# Interface variants of a minibinder against alkaline shock protein 23

The target is alkaline shock protein 23 from the Terrabacteria group.

Target sequence: MEENNIIDDYGSVKISEEVVAIIAGIAATDVPGVAGMSGGIAGGIAEILGRKNLSKGVKVEVGEKEAAIDLYIIVEYGARIPEVAWDIQDKVKSTVQEMTGLNVVEVNIHIQGVNFDKEIKKDSETK

Starting binder sequence: PSNEEIFLYFLAQSREYAIRTERIQESEDTVRYIFRYANGTWATLRATWEGDEFKYEFVLHNR

This is the structural model for those sequences.
């Protein structure tokens, strides 16, 4: 019996989706090429109730032993998008599994936009 | 940059890495690209016209 995914043993208690979302968000923002998390639809109702930005841009479904994670991110301009997305998948999956013991069966990366925070108007002259 | 320019940026980047690219016309207003990568992951890039507004959606999926 290696299942110990309950905090208090009172039936179907599971690791909180909010906890998983926070872990995933921190792991994702640590990946080079990620400019930040997007507020997309993943942060909707939960964000209204909370003041923390730690779960912003993360949607999680937690089952008995499994988790499915959707991330909504902004990438840096010039990033190699598929490589950044693969790095996010790997980092988030490993970190969540290590910290929660859940089996992460899905990590889907929604790229909501690109950060163009660099000086990009040089070629337009001053007209 | 416009949504169209960002869409083209995503399209170019994804196609460069893909071993296979498919284009599916889902409706008069919606096109979906599917990119398959050597590591087994895949991505979808959808373009939608809603009236005069152009929208895009990019998702990288698990294997």

All structures and outcomes here reflect a computed view of the interface, not a laboratory measurement.

## The binder helix and the pairing strand

The first mutant of the binder is p.Ile6Asn + p.Phe10Arg + p.Phe58Tyr. In the starting design, which serves as the reference, helix residue Ile6 rests on target Phe116, while Phe10 and strand residue Phe58 cover target Ile81 and Ile111. The mutant is a far poorer predicted binder, and no reliable complex emerges. Placing polar groups, especially a charge, against this hydrophobic patch is probably costly.

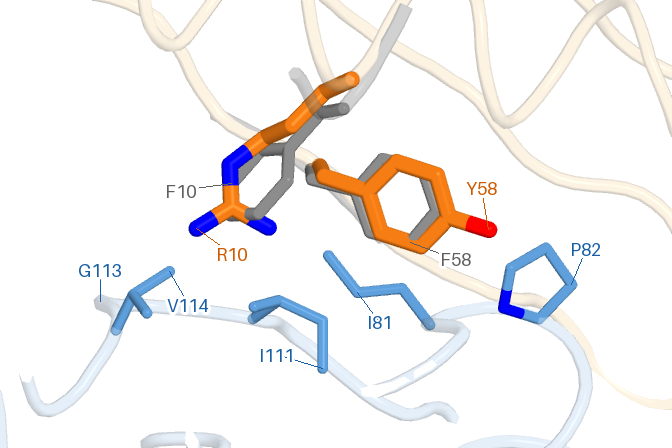
Binder swaps p.Phe58Tyr and p.Phe10Arg, with old side chains in gray, new ones in orange, and target Ile81, Ile111 and Val114 in blue. Each close-up shows one of several predicted models, with close polar atoms joined by dashes; the discussion ignores those that don't recur across predictions.

In p.Tyr9Val + p.Gln13Phe + p.Phe58Tyr, the same strand swap accompanies the replacement of two helix residues that hydrogen-bond to the target backbone, Tyr9 at Gly78 and Ala79, and Gln13 at Ala79 and Ile81. Predicted binding weakens. Binder Val9 makes no lasting contact and Phe13 leans on target Arg80, whereas Tyr58 keeps the contacts of phenylalanine. The lost helix bonds are therefore the likelier cause.

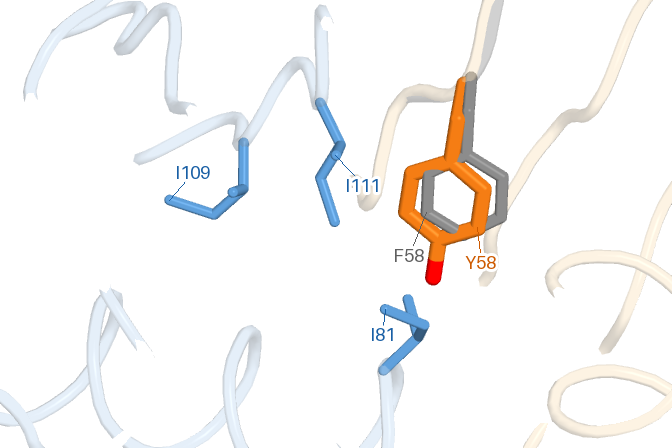
Binder swap p.Phe58Tyr beside target Ile81, Ile109 and Ile111.

The mutant p.Gln13Val + p.Phe58Val + p.Asn62Ile alters two neighbours of target Ile81, along with a loop asparagine that bonds to target Gln89, Val105 and Val107. It is a poorer predicted binder. Binder Val13 forms no hydrogen bonds to the target, Val58 falls short of Ile81, and Ile62 bonds only through its backbone, to Val107. Losses of both polar contacts and packing may contribute.

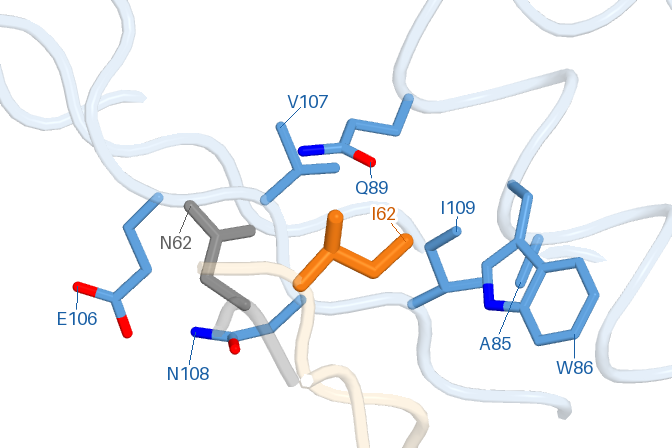
Binder swap p.Asn62Ile near target Gln89, Glu106 and Val107.

The single swap p.Tyr17Ala truncates a binder loop residue that lies across target Arg80, Pro82, Glu83 and Trp86 and hydrogen-bonds to Glu83. Predicted binding is essentially unchanged, and the reference stays. Alanine touches only Pro82, so the tyrosine appears to contribute less than its broad footprint suggests.

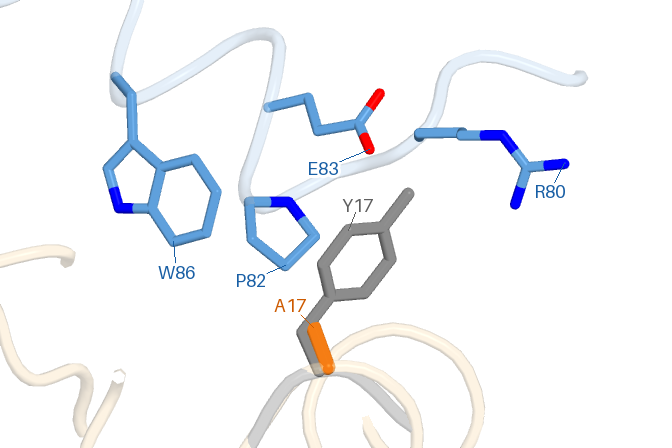
Binder swap p.Tyr17Ala with target Arg80, Pro82, Glu83 and Trp86.

With p.Phe58Leu, an aliphatic side chain replaces the strand ring that contacts target Ile81 and Ile111. This is predicted to strengthen binding, and the mutant becomes the reference. Leucine gives up Ile81 but retains both packing and backbone pairing with Ile111, while binder Phe10 now reaches target Gly113. Several other contacts disappear, so the benefit may lie in an easier fit between binder helix and strand.

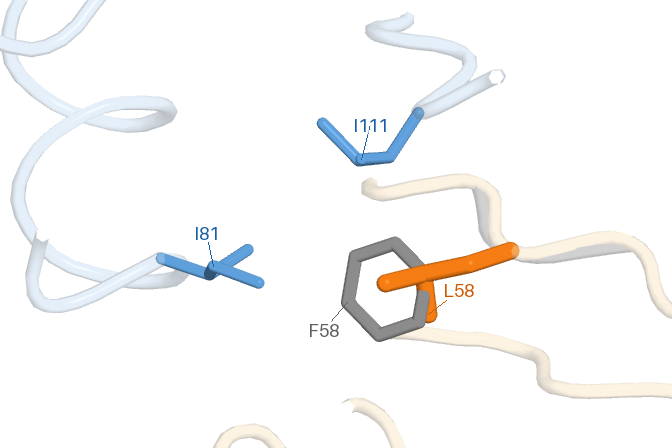
Binder swap p.Phe58Leu beside target Ile81 and Ile111.

Next, p.Tyr17Gln + p.Leu58Val + p.Val59Leu changes the binder residues that meet target Glu83, Ile111 and His110, respectively. The result is a poorer predicted binder. All three contacts survive, and Leu59 extends to target Asn108 and Ile109. However, binder Tyr9 leaves target Ile81 and Val114, and Gln13 loses its bond to the Ile81 backbone, suggesting that the helix sits less well.

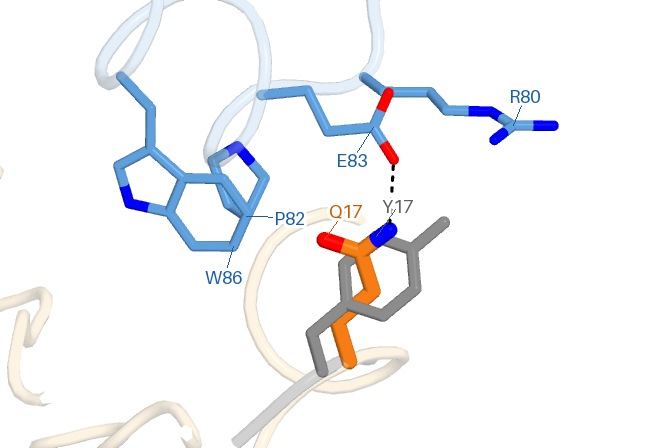
Binder swap p.Tyr17Gln with target Arg80, Pro82, Glu83 and Trp86.

## Around target Ile81 and Trp86

The mutant p.Phe10Leu + p.Asn39Ile + p.His61Leu spans the interface. Binder Phe10 covers target Ile81, Ile111, Gly113 and Val114, loop residue Asn39 meets Trp86, and strand residue His61 grazes Gln89 and Asn108. Together the swaps are predicted to weaken binding. Leu10 only skims its patch, Ile39 stays on Trp86 and Leu61 rests on Asn108, while binder Tyr56 loses its bond to target Gln112. The loss cannot be assigned to one swap.

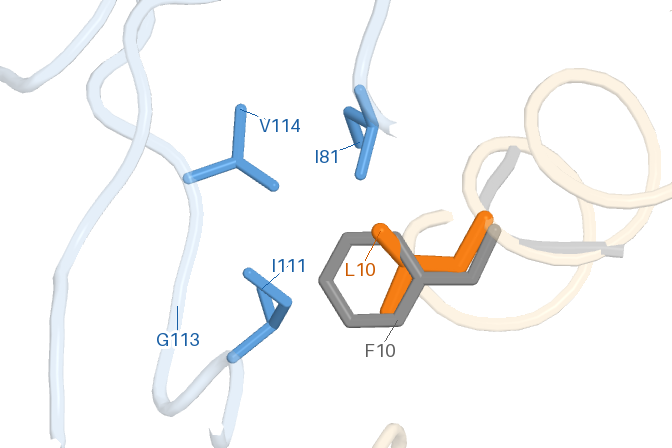
Binder swap p.Phe10Leu facing target Ile81, Ile111, Gly113 and Val114.

On its own, p.Gln13Met removes the amide from a helix residue that both touches target Ile81 and bonds to its backbone. Modelled binding is weaker. Methionine preserves the packing but not the hydrogen bond. As with phenylalanine and valine at this position, the likely penalty is a target backbone group left without its polar partner.

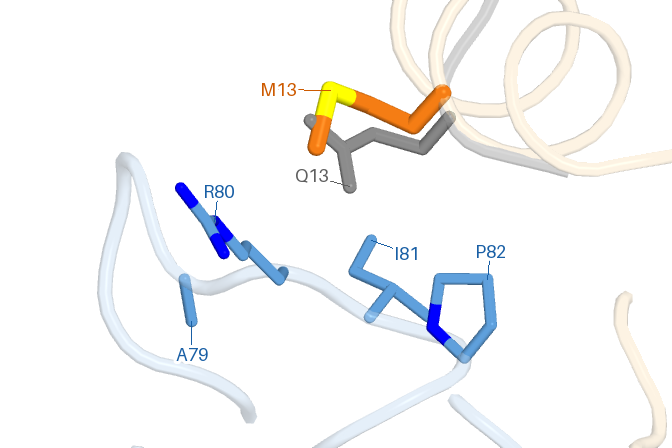
Binder swap p.Gln13Met near target Ala79, Arg80, Ile81 and Pro82.

In p.Phe10Leu + p.Glu16Leu + p.Asn39Tyr, the outgoing residues are the ring over target Ile81 and Ile111, a loop glutamate with no stable partner, and the asparagine beside target Trp86. This mutant is a better predicted binder, and all three swaps carry forward. Binder Leu16 settles on target Arg80 and Pro82, Leu10 makes only light contact, and Tyr39 has no consistent partner. Binder His61 also gains a bond to target Asn108, and the Leu60 backbone gains one to Gln89. Any of these additions could matter, but none is isolated here.

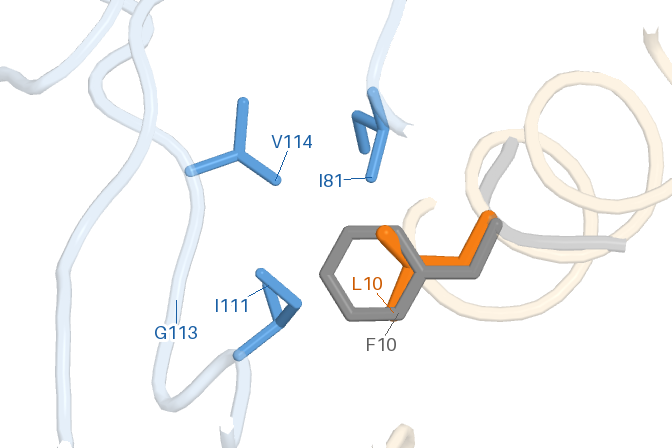
Binder swap p.Phe10Leu with target Ile81, Ile111, Gly113 and Val114.

## Between the target helix and strand

The mutant p.Tyr17Leu + p.Leu58Phe + p.Leu60Val replaces the tyrosine now bonded to target Arg80 and Glu83, the leucine on Ile111, and a second leucine lodged among Ala85, Ile109 and Ile111. Predicted binding weakens. Binder Leu17 touches Arg80 and Pro82 without hydrogen bonds, and Phe58 regains Ile81. Val60 keeps its backbone pairing, but its side chain reaches only Ala85. An underfilled site at position 60 plausibly adds to the cost of undoing the favourable swap at 58.

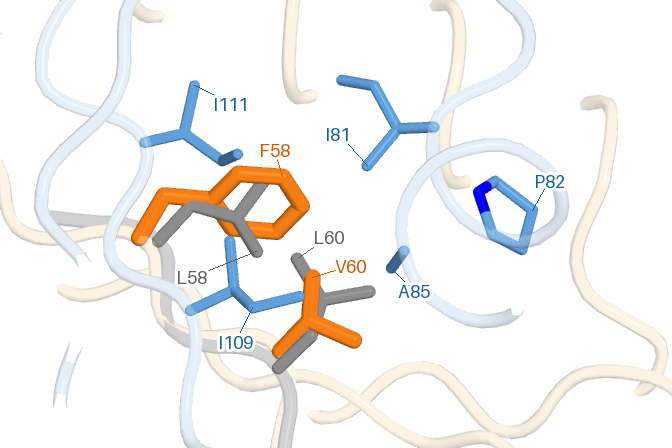
Binder swaps p.Leu60Val and p.Leu58Phe against target Ile81, Ala85, Ile109 and Ile111.

In p.Tyr37His + p.Val59Ile + p.Leu60Glu, that same Leu60 changes together with binder Tyr37, which lies on target Pro82 and Trp86, and Val59, which contacts His110. The combination is predicted to weaken binding greatly. The binder cannot be placed with confidence, so its new contacts are unknown. A carboxylate directed into the nonpolar space beside target Ala85 is the most plausible difficulty.

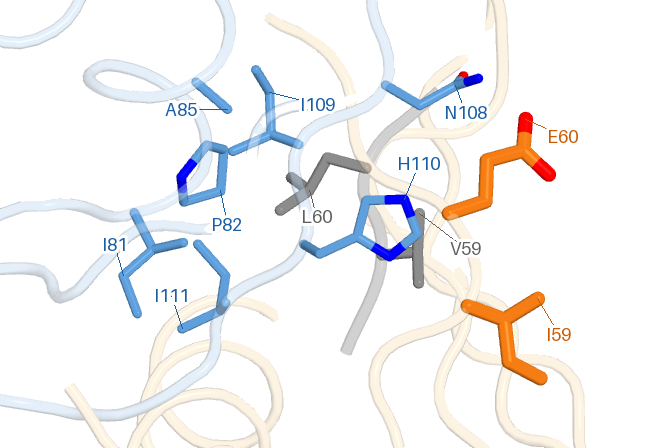
Binder swaps p.Leu60Glu and p.Val59Ile, overlaid on the reference pose, near target Ala85, Ile109, His110 and Ile111.

The swaps p.Ile6Ala + p.Tyr37Phe + p.Arg63Pro affect separate contacts: binder Ile6 with target Phe116, Tyr37 with Pro82 and Trp86, and terminal Arg63 with Glu106. A much poorer predicted binder results. Ala6 merely brushes Val114 and Phe116, Phe37 holds only Pro82, and Pro63 disengages. Binder Gln13 and Tyr17 also lose their bonds to target Ile81 and Glu83, so several peripheral losses may loosen the interface as a whole.

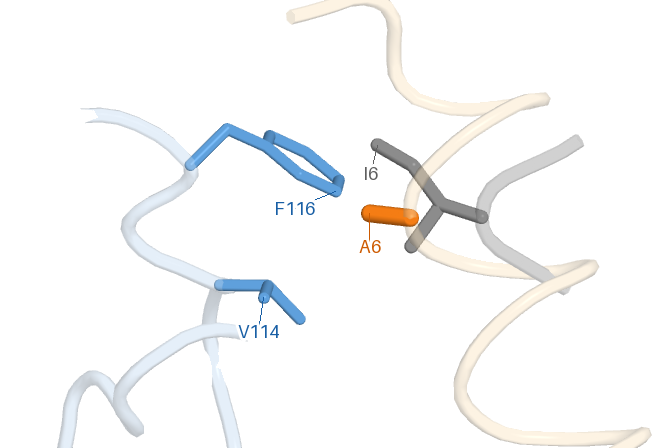
Binder swap p.Ile6Ala beside target Val114 and Phe116.

At the binder's C-terminal end, p.Leu60Val + p.Asn62Thr + p.Arg63Tyr replaces the leucine between target Ala85 and Ile111, the asparagine bonded to Val107, and the arginine on Glu106. Predicted binding is far weaker. The Val60 side chain again reaches only Ala85, and Tyr63 scarcely meets Gln89. Binder Gln13 also parts from target Ile81. Although Thr62 hydrogen-bonds to Gln89 and Val107, this apparently cannot offset the lost packing.

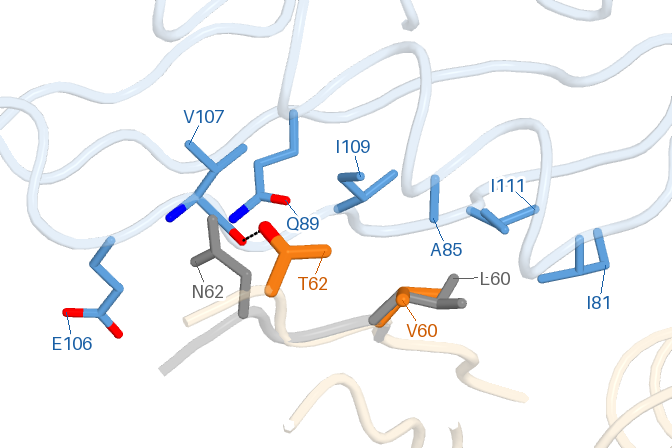
Binder swaps p.Leu60Val and p.Asn62Thr near target Ala85, Gln89, Val107 and Ile109.

The mutant p.Tyr39Asn + p.Lys55Arg + p.Leu60Phe changes two binder residues that lack stable target contacts, plus the leucine against target Ala85, Ile109 and Ile111. It is predicted to strengthen binding and becomes the reference. Binder Phe60 spans target Ile81, Pro82, Ala85 and Ile111 while its backbone stays paired with Ile109. The restored Asn39 meets Trp86 again, and Arg55 remains unengaged. Fuller packing between the target helix and strand would fit the results with valine and glutamate at 60, although the accompanying swaps may share the credit.

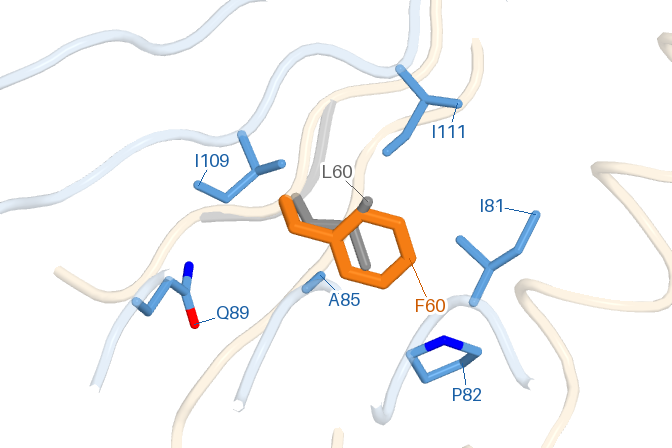
Binder swap p.Leu60Phe among target Ile81, Pro82, Ala85 and Ile111.

Along the pairing strand, p.Tyr56His + p.Leu58Gly + p.His61Phe replaces a tyrosine lightly touching target Ile111 to Gly113, the leucine paired with Ile111, and the histidine bonded to Asn108. This is a far poorer predicted binder. His56 disengages and Gly58 retains only faint contact. Binder Val59 now pairs with target Ile111, and Phe61 takes the site that Phe60 held. The strand thus seems to slip by one residue, perhaps because glycine anchors it poorly while a second phenylalanine competes for the same space.

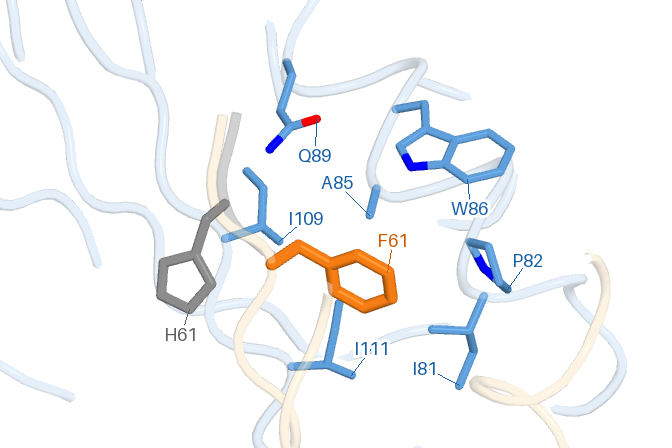
Binder swap p.His61Phe with target Ile81, Pro82, Ala85, Ile109 and Ile111.

## The rim at target Pro82

The swap p.Tyr37Trp enlarges a binder strand residue that lies against target Trp86. Predicted binding stays about level, and the swap is not retained. Tryptophan adds contact with target Pro82, but binder Tyr17 loses its own contact there and the Phe60 backbone loses its bond to Gln89. The gain and losses may simply cancel.

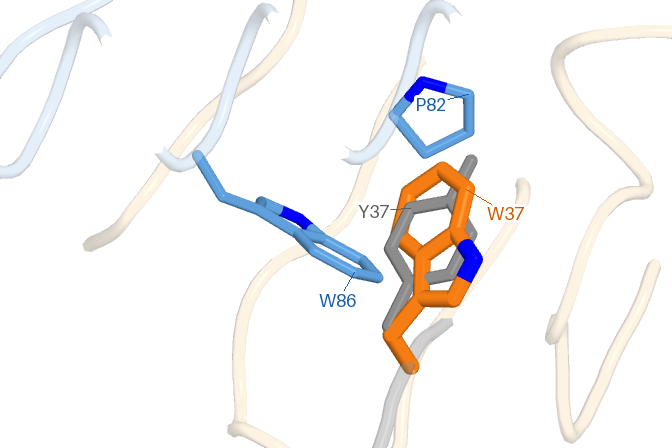
Binder swap p.Tyr37Trp beside target Pro82 and Trp86.

With p.Leu16Glu, the loop leucine on target Arg80 and Pro82 returns to its starting identity. There is little change in predicted binding, and the reference keeps leucine. Glutamate finds no lasting partner, but binder Tyr17 picks up Arg80 and Tyr9 regains Ile81. Leu16 therefore looks dispensable in this background, even though it arrived in a favourable combination.

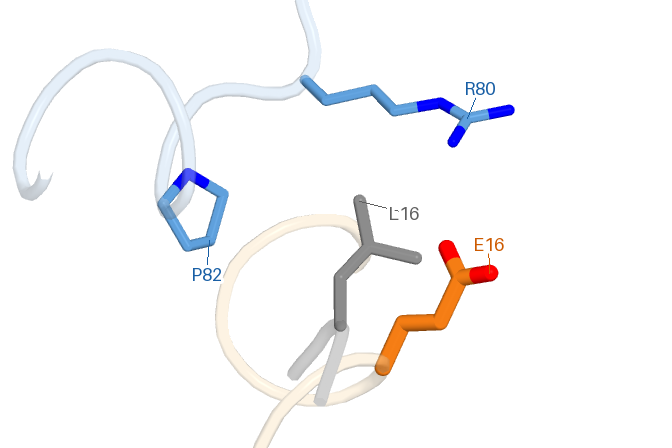
Binder swap p.Leu16Glu beside target Arg80 and Pro82.

## The whole interface

The best design in the series carries p.Phe10Leu + p.Glu16Leu + p.Lys55Arg + p.Phe58Leu + p.Leu60Phe. It is a far better predicted binder than the starting design, and its interface is modelled with confidence.

Final binder sequence: PSNEEIFLYLLAQSRLYAIRTERIQESEDTVRYIFRYANGTWATLRATWEGDEFRYELVFHNR

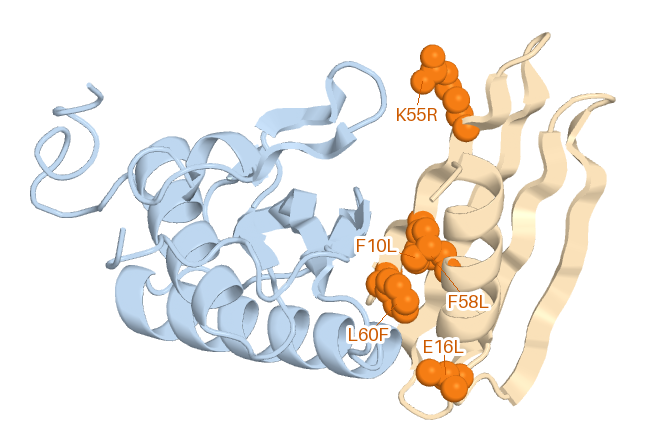
The final complex, with the target in pale blue, the binder in pale orange, and side chains that differ from the start as orange spheres.

The predictions favour a binder strand that pairs with the target backbone at Ile109 and Ile111 and carries hydrophobic side chains matched to the available space. Leucine is preferred to phenylalanine at binder position 58, the only gain traced to a single swap. Phenylalanine appears to suit position 60, where it reaches across to target Ile81, Pro82 and Ala85.

On the binder helix, the predictions favour glutamine at 13 for its bond to the target Ile81 backbone. Combined swaps give less direct support for Ile6 against target Phe116, Tyr9 beside Tyr77 and Gly78, and a nonpolar residue at 10. The same holds for tyrosine at binder position 37, where tryptophan serves about equally against target Trp86, and for Asn62 and Arg63 near target Glu106 and Val107. Binder loop positions 16 and 17 each tolerate a swap that removes most of their contacts.

The changes to avoid, as far as these predictions show, are charges at binder positions 10 and 60, valine at 58 or 60, glycine within the pairing strand, and nonpolar replacements for Gln13.